Shaping a minibinder for the PTS system fructose-specific EIIABC component

The target, the PTS system fructose-specific EIIABC component from Bacillota, or possibly one domain of it: MDIRNLISEDLITLDLKARDKQTAIRELAGLLEKCGLITNEDEFLQDVLKREAMTTTGIGYGIAIPHAKSKAVKKSAVVFGRSKLGVEWESLDGQPVDMVFLIATPAEQKENEHLKVLSLLSRKLVYEEFRQRLRDSKTIQEILEILNTVVEGD

The starting minibinder, 84 residues long: QEFDEDYEFIRGEGYKEKFEENGGKLRTLVVFSDEDDPDDYMLNLVIIEVDYDDSEEEIVKKAKEKAKEKMGLDNIKIKEIVLQ

A model of the two together, with the target as the first chain:
Amino acid sequence: MDIRNLISEDLITLDLKARDKQTAIRELAGLLEKCGLITNEDEFLQDVLKREAMTTTGIGYGIAIPHAKSKAVKKSAVVFGRSKLGVEWESLDGQPVDMVFLIATPAEQKENEHLKVLSLLSRKLVYEEFRQRLRDSKTIQEILEILNTVVEGD
Amino acid sequence: QEFDEDYEFIRGEGYKEKFEENGGKLRTLVVFSDEDDPDDYMLNLVIIEVDYDDSEEEIVKKAKEKAKEKMGLDNIKIKEIVLQ
């Protein structure tokens, strides 16, 4: 399994305009809807917000990883958004978020790749060099190249 | 108090310095699955606060308590602990 099957150019924005978590999740879910990967944007949004309300996914380092298992998701996908202005996320470190990974997972029992995605991303995201490469990227293609290095078997 | 041997434990670069910067505490990302729904490896995580002298067993216990308290999950299997 690797992340290349879960993210594409159409699932990346370098100009996330939202200033709070709900608006940010909605903006990123819009990319999923536009790509035909979800059947009901409002249902997916509510599922993500329900999970987020249990505990924040603002993990620190300016990063949030909102996620949900949802009946509205057709196929597992990862959406990346980078914000110039910062997004209020109620992160445990009290800092705004500038990079968001929205992870969408179908409700079906046969989804077997989502846990690997979270584990692979979390391992990379603790390294400052990896985070800085994502922040220094100027094009969507550069982001894809970096995320495509997140593969099973390293 | 059971020992969960199947998880990966990751220490981020510079974690000792971050403990010092944060008053002897460090945020820790814990990835887990719900054992009551073992076919659902849906993206589950909690973020806990770890003290610099916590053992791995104490970290596991904190993660399980957090998942129960915040998510109502009584039976989780930890997959990864990431010490940030």

The target's site combines hydrophobic residues (Ile59, Tyr61, Leu115, Leu118, Val126) with polar ones (His67, Ser119, Ser122) and positive charges (Arg51, Lys69, Arg123). All structures and binding effects described here are computed, not measured. Each candidate makes replacements in the template, the best binder so far, and is compared with it.

What does threonine in place of Ser33 do?

Result: It is predicted to be harmless, and the template stays. Serine on strand 2 has no steady contact, and threonine only grazes target Leu115. Binder Arg27 loses its salt bridge to target Asp93, while packing is gained elsewhere.

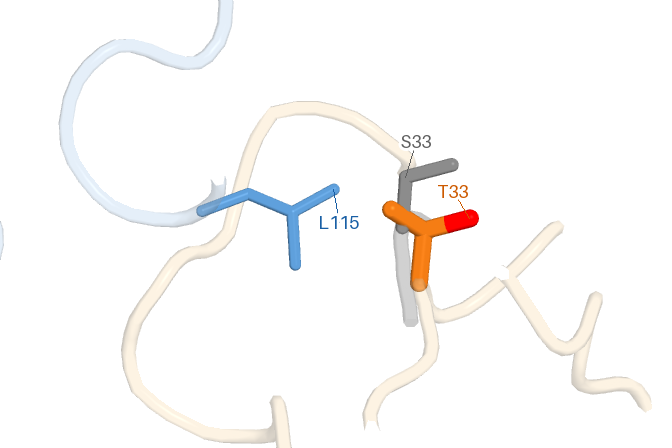
Threonine (orange) in place of Ser33 (gray), with target Leu115 (blue). The close-ups each come from a single predicted structure, whose polar contacts are dashed; a bond that most other predictions lack is treated as absent in the text.

What about lysine in place of Leu45 and isoleucine in place of Lys70?

Result: This candidate is predicted to bind worse and cannot be placed reliably. In the template, Leu45 on strand 3 rests against target Ile65, His67 and Leu118, and Lys70 on helix 2 meets target Thr55. A charge may suit leucine's largely hydrophobic surroundings poorly, though either replacement could be responsible.

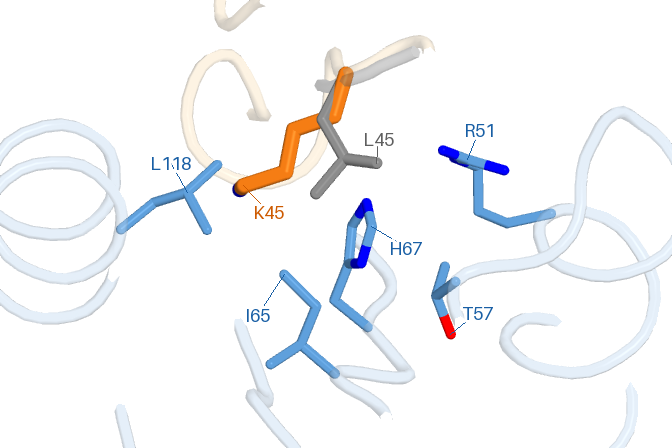
Lysine in place of Leu45, overlaid on the earlier pose, with target Ile65, His67 and Leu118.

How do glutamine in place of Leu43 and isoleucine in place of Asn44 fare?

Result: The pair is predicted to be harmful. Loop residue Leu43 originally lies against target His67 and His114, while Asn44 on strand 3 makes only faint contact. Lost leucine packing may matter, but the new pose is too uncertain to tell.

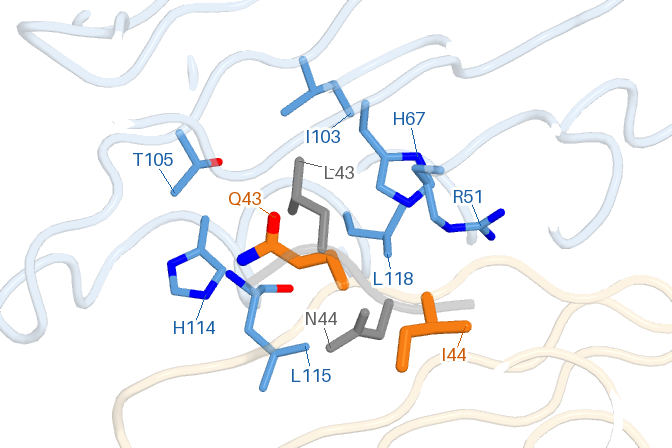
Glutamine and isoleucine in place of Leu43 and Asn44, overlaid on the earlier pose, with target His67, His114 and Leu118.

And methionine in place of Glu8, with lysine in place of Leu43?

Result: Predicted binding is about the same, so neither is kept. Position 8 on strand 1 gives up its salt bridge to target Arg123, and position 43 trades the target histidines for Met54. Neither original contact seems essential.

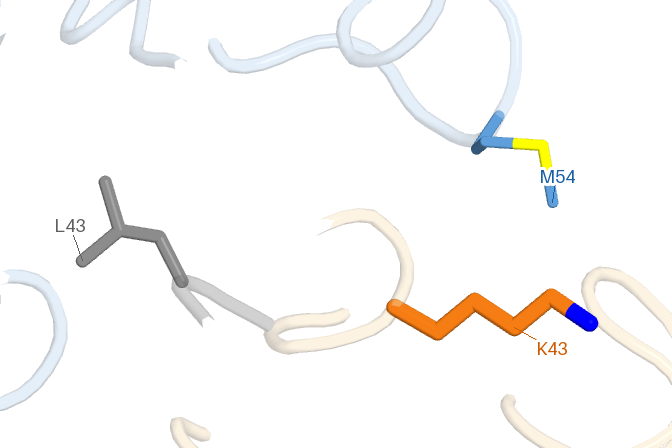
Lysine in place of Leu43, with target Met54 and the old binder overlaid on the new pose.

What follows from serine in place of Met42 and glutamine in place of Glu80?

Result: This candidate is expected to be a stronger binder and becomes the template. Ser42 keeps the loop's backbone hydrogen bond to target His114 but loses packing against Lys69. Gln80 on strand 4 hydrogen-bonds to target Ser122 and the Ser119 backbone, without glutamate's salt bridge to Arg123. These contacts do not clearly explain the gain.

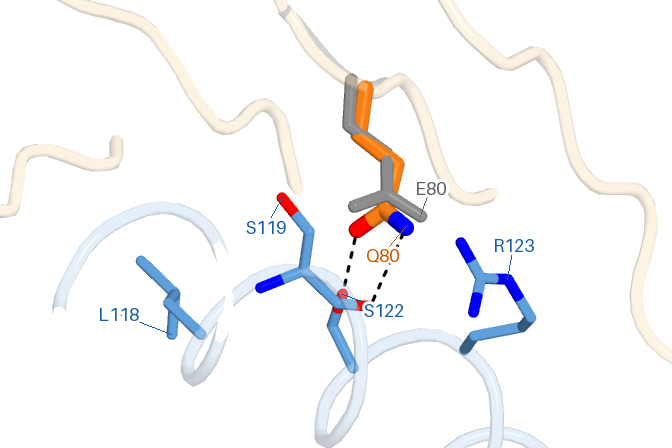
Glutamine in place of Glu80, with target Ser119, Ser122 and Arg123.

What about tyrosine in place of Lys79 and methionine in place of Gln84?

Result: The pair is predicted to be helpful, and both enter the template. Tyr79, like lysine, contacts target Leu115. At the binder's end, Met84 exchanges a hydrogen bond to the backbone of target Ile59 for packing against that residue, and stays against Tyr61. A better hydrophobic match at either position could account for the improvement.

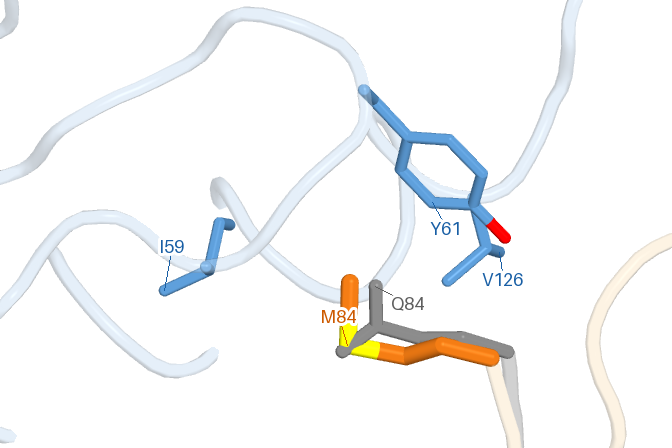
Methionine in place of Gln84, with target Ile59, Tyr61 and Val126.

How do glutamate in place of Lys18 and arginine in place of Met84 fare?

Result: The candidate is predicted to bind worse. Glu18 on helix 1 still hydrogen-bonds to target Tyr61 and removes a like charge near Arg131. Binder Arg84 retains contact with target Ile59 and Tyr61 but loses the backbone hydrogen bond to Tyr61. Its charge may be unwelcome there, though its effect is not isolated.

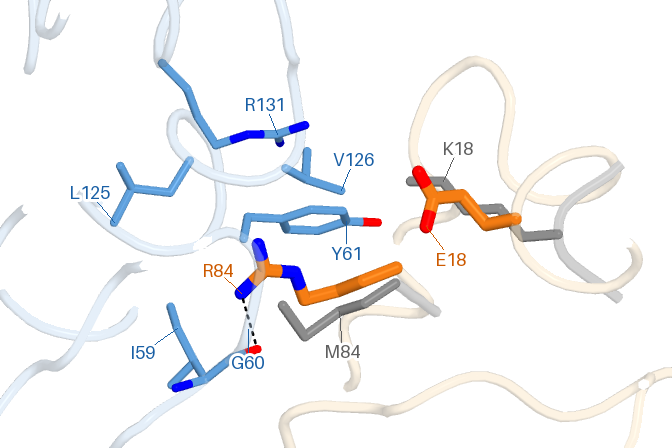
Arginine in place of Met84 and glutamate in place of Lys18, with target Ile59, Tyr61 and Arg131.

What happens with lysine in place of Tyr41 and tyrosine in place of Asn44?

Result: A weaker binder is expected. Loop residue Tyr41 lies against target Lys69, Asn112, His114 and Leu115, whereas lysine merely brushes Lys69. Position 44 gives up hydrogen bonds to target His67 and His114 for packing against Arg51 and Met54. Either loss could matter.

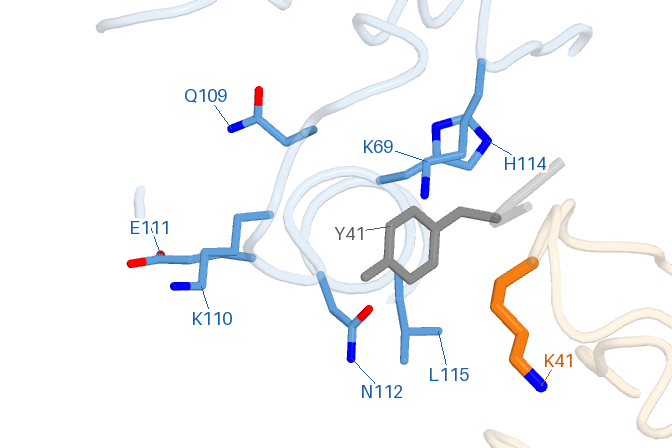
Lysine in place of Tyr41, with target Lys69, Asn112, His114 and Leu115.

And tyrosine in place of Val31, with glutamate in place of Ser42?

Result: Together they are predicted to be harmful. On strand 2, Tyr31 goes beyond valine's faint contacts to meet target Ile65, Leu115 and Leu118 and hydrogen-bond to Ser122. Binder Leu45 and Gln80 lose contacts there, suggesting crowding. Glu42 meets target Lys69 but drops the backbone hydrogen bond to Arg51 that serine makes in this template.

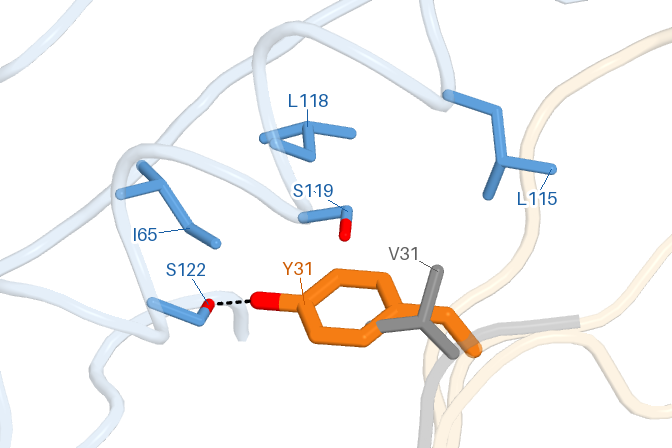
Tyrosine in place of Val31, with target Ile65, Leu115, Leu118 and Ser122.

What does glycine in place of Ser42 do?

Result: It is predicted to be harmless, and serine stays. Glycine loses the backbone hydrogen bond to target Arg51 and only skims His114, so that bond appears dispensable.

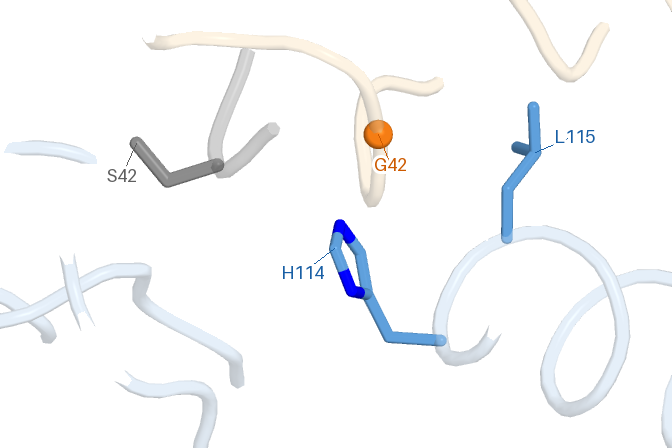
Glycine in place of Ser42, with target His114 and Leu115 and the old binder overlaid on the new pose.

How does lysine in place of Gln80 fare?

Result: This candidate is predicted to bind worse. Lysine hydrogen-bonds to target Ser119 but loses the bond to Ser122 and brings a positive charge near Arg123. Repulsion and the missing bond are both plausible causes.

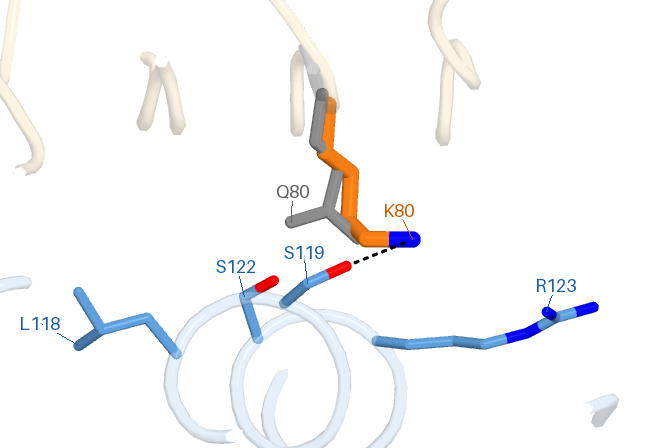
Lysine in place of Gln80, with target Ser119, Ser122 and Arg123.

What about leucine in place of Arg27 and phenylalanine in place of Asn44?

Result: The candidate is expected to be a weaker binder. Position 27 on strand 2 loses its hydrogen bond to the backbone of target Ile59. Phenylalanine cannot reproduce asparagine's hydrogen bonds to the target histidines and hardly reaches Arg51 and Thr55. Binder Leu45 also loses contacts, perhaps disturbed by its bulky neighbour.

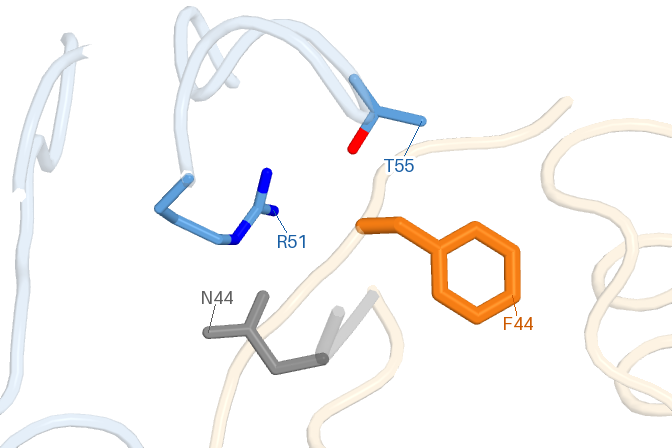
Phenylalanine in place of Asn44, with target Arg51 and Thr55 and the old binder overlaid on the new pose.

What does aspartate in place of Asn44 do?

Result: This candidate is predicted to bind far better and becomes the template. Aspartate keeps the hydrogen bond to target His67, leaves His114 and Leu115, and forms a salt bridge with Arg51. The likely advantage is a complementary charge without added bulk, consistent with the poorer predictions for candidates carrying isoleucine, tyrosine or phenylalanine here.

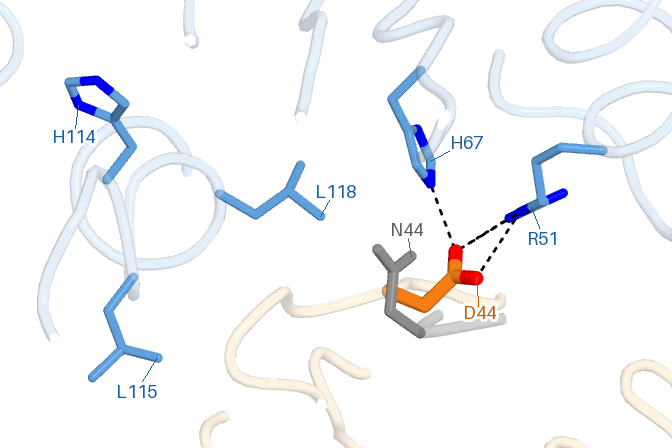
Aspartate in place of Asn44, with target Arg51, His67 and His114.

And phenylalanine in place of Leu45?

Result: Predicted binding is essentially unchanged, and leucine stays. The ring preserves leucine's contacts and adds target Ile65, while binder Leu43 loses target Leu118. The changes may offset each other.

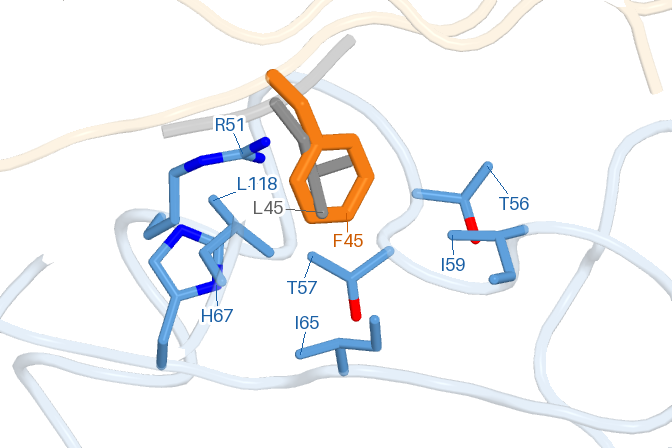
Phenylalanine in place of Leu45, with target Ile59, Ile65, His67 and Leu118.

What happens with histidine in place of Arg27?

Result: The replacement is predicted to be harmless but is not kept. Histidine sits against target Leu92 and Asp93, as arginine now does, without the salt bridge to Asp93. That bridge apparently contributes little.

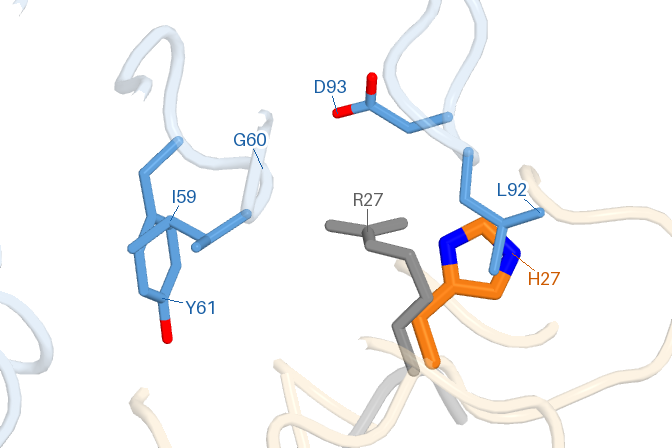
Histidine in place of Arg27, with target Leu92 and Asp93.

How does valine in place of Met84 fare?

Result: A far weaker binder is expected, so methionine stays. Valine touches target Tyr61 and Val126 but seems too short to reach Ile59. Distant losses, including the salt bridge from binder Asp40 to target Lys69, may also contribute.

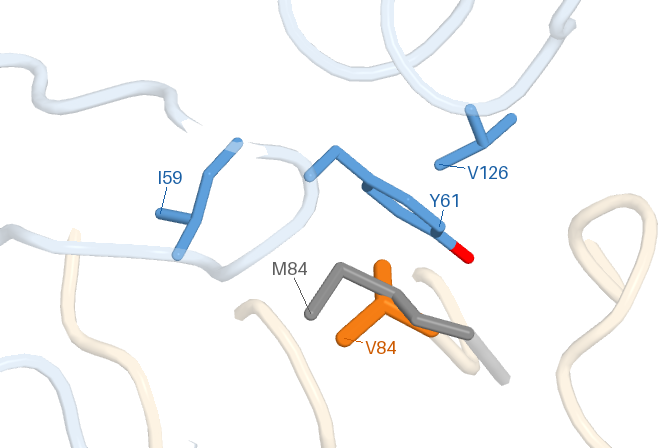
Valine in place of Met84, with target Ile59, Tyr61 and Val126.

The best design overall carries Ser42, Asp44, Tyr79, Gln80 and Met84 and is predicted to bind far better than the start: QEFDEDYEFIRGEGYKEKFEENGGKLRTLVVFSDEDDPDDYSLDLVIIEVDYDDSEEEIVKKAKEKAKEKMGLDNIKIYQIVLM

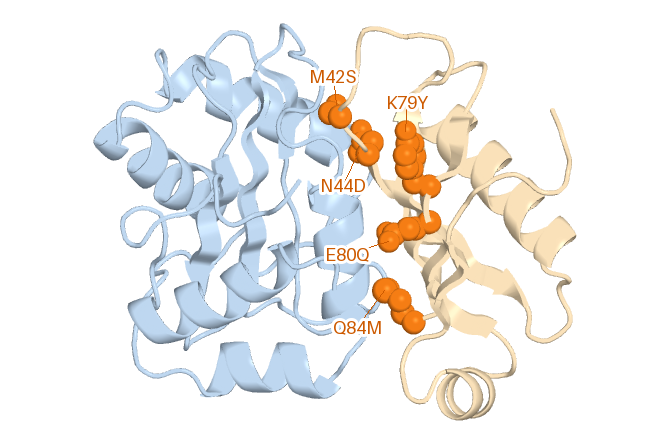
The final complex, with the target pale blue, the binder pale orange and the replaced side chains as orange spheres.

What does this target want from a binder? The predictions most clearly favor a small acidic side chain at binder position 44, facing target Arg51 and His67. Beside it, position 45 accepts leucine or phenylalanine against target Ile59, His67 and Leu118. Position 84 does best with long, hydrophobic methionine across target Ile59 and Tyr61. At position 80, a neutral hydrogen-bonding side chain appears to suit target Ser119 and Ser122, although glutamine's gain over glutamate is not separated from its companion replacement. Binder positions 27, 33 and 42 tolerate some variation.

The predictions argue against lysine at 80 and shortening 84 to valine. Less firmly, because the evidence comes from paired replacements, they also disfavor bulk at 31 or 44 and positive charge at 41, 45 or 84.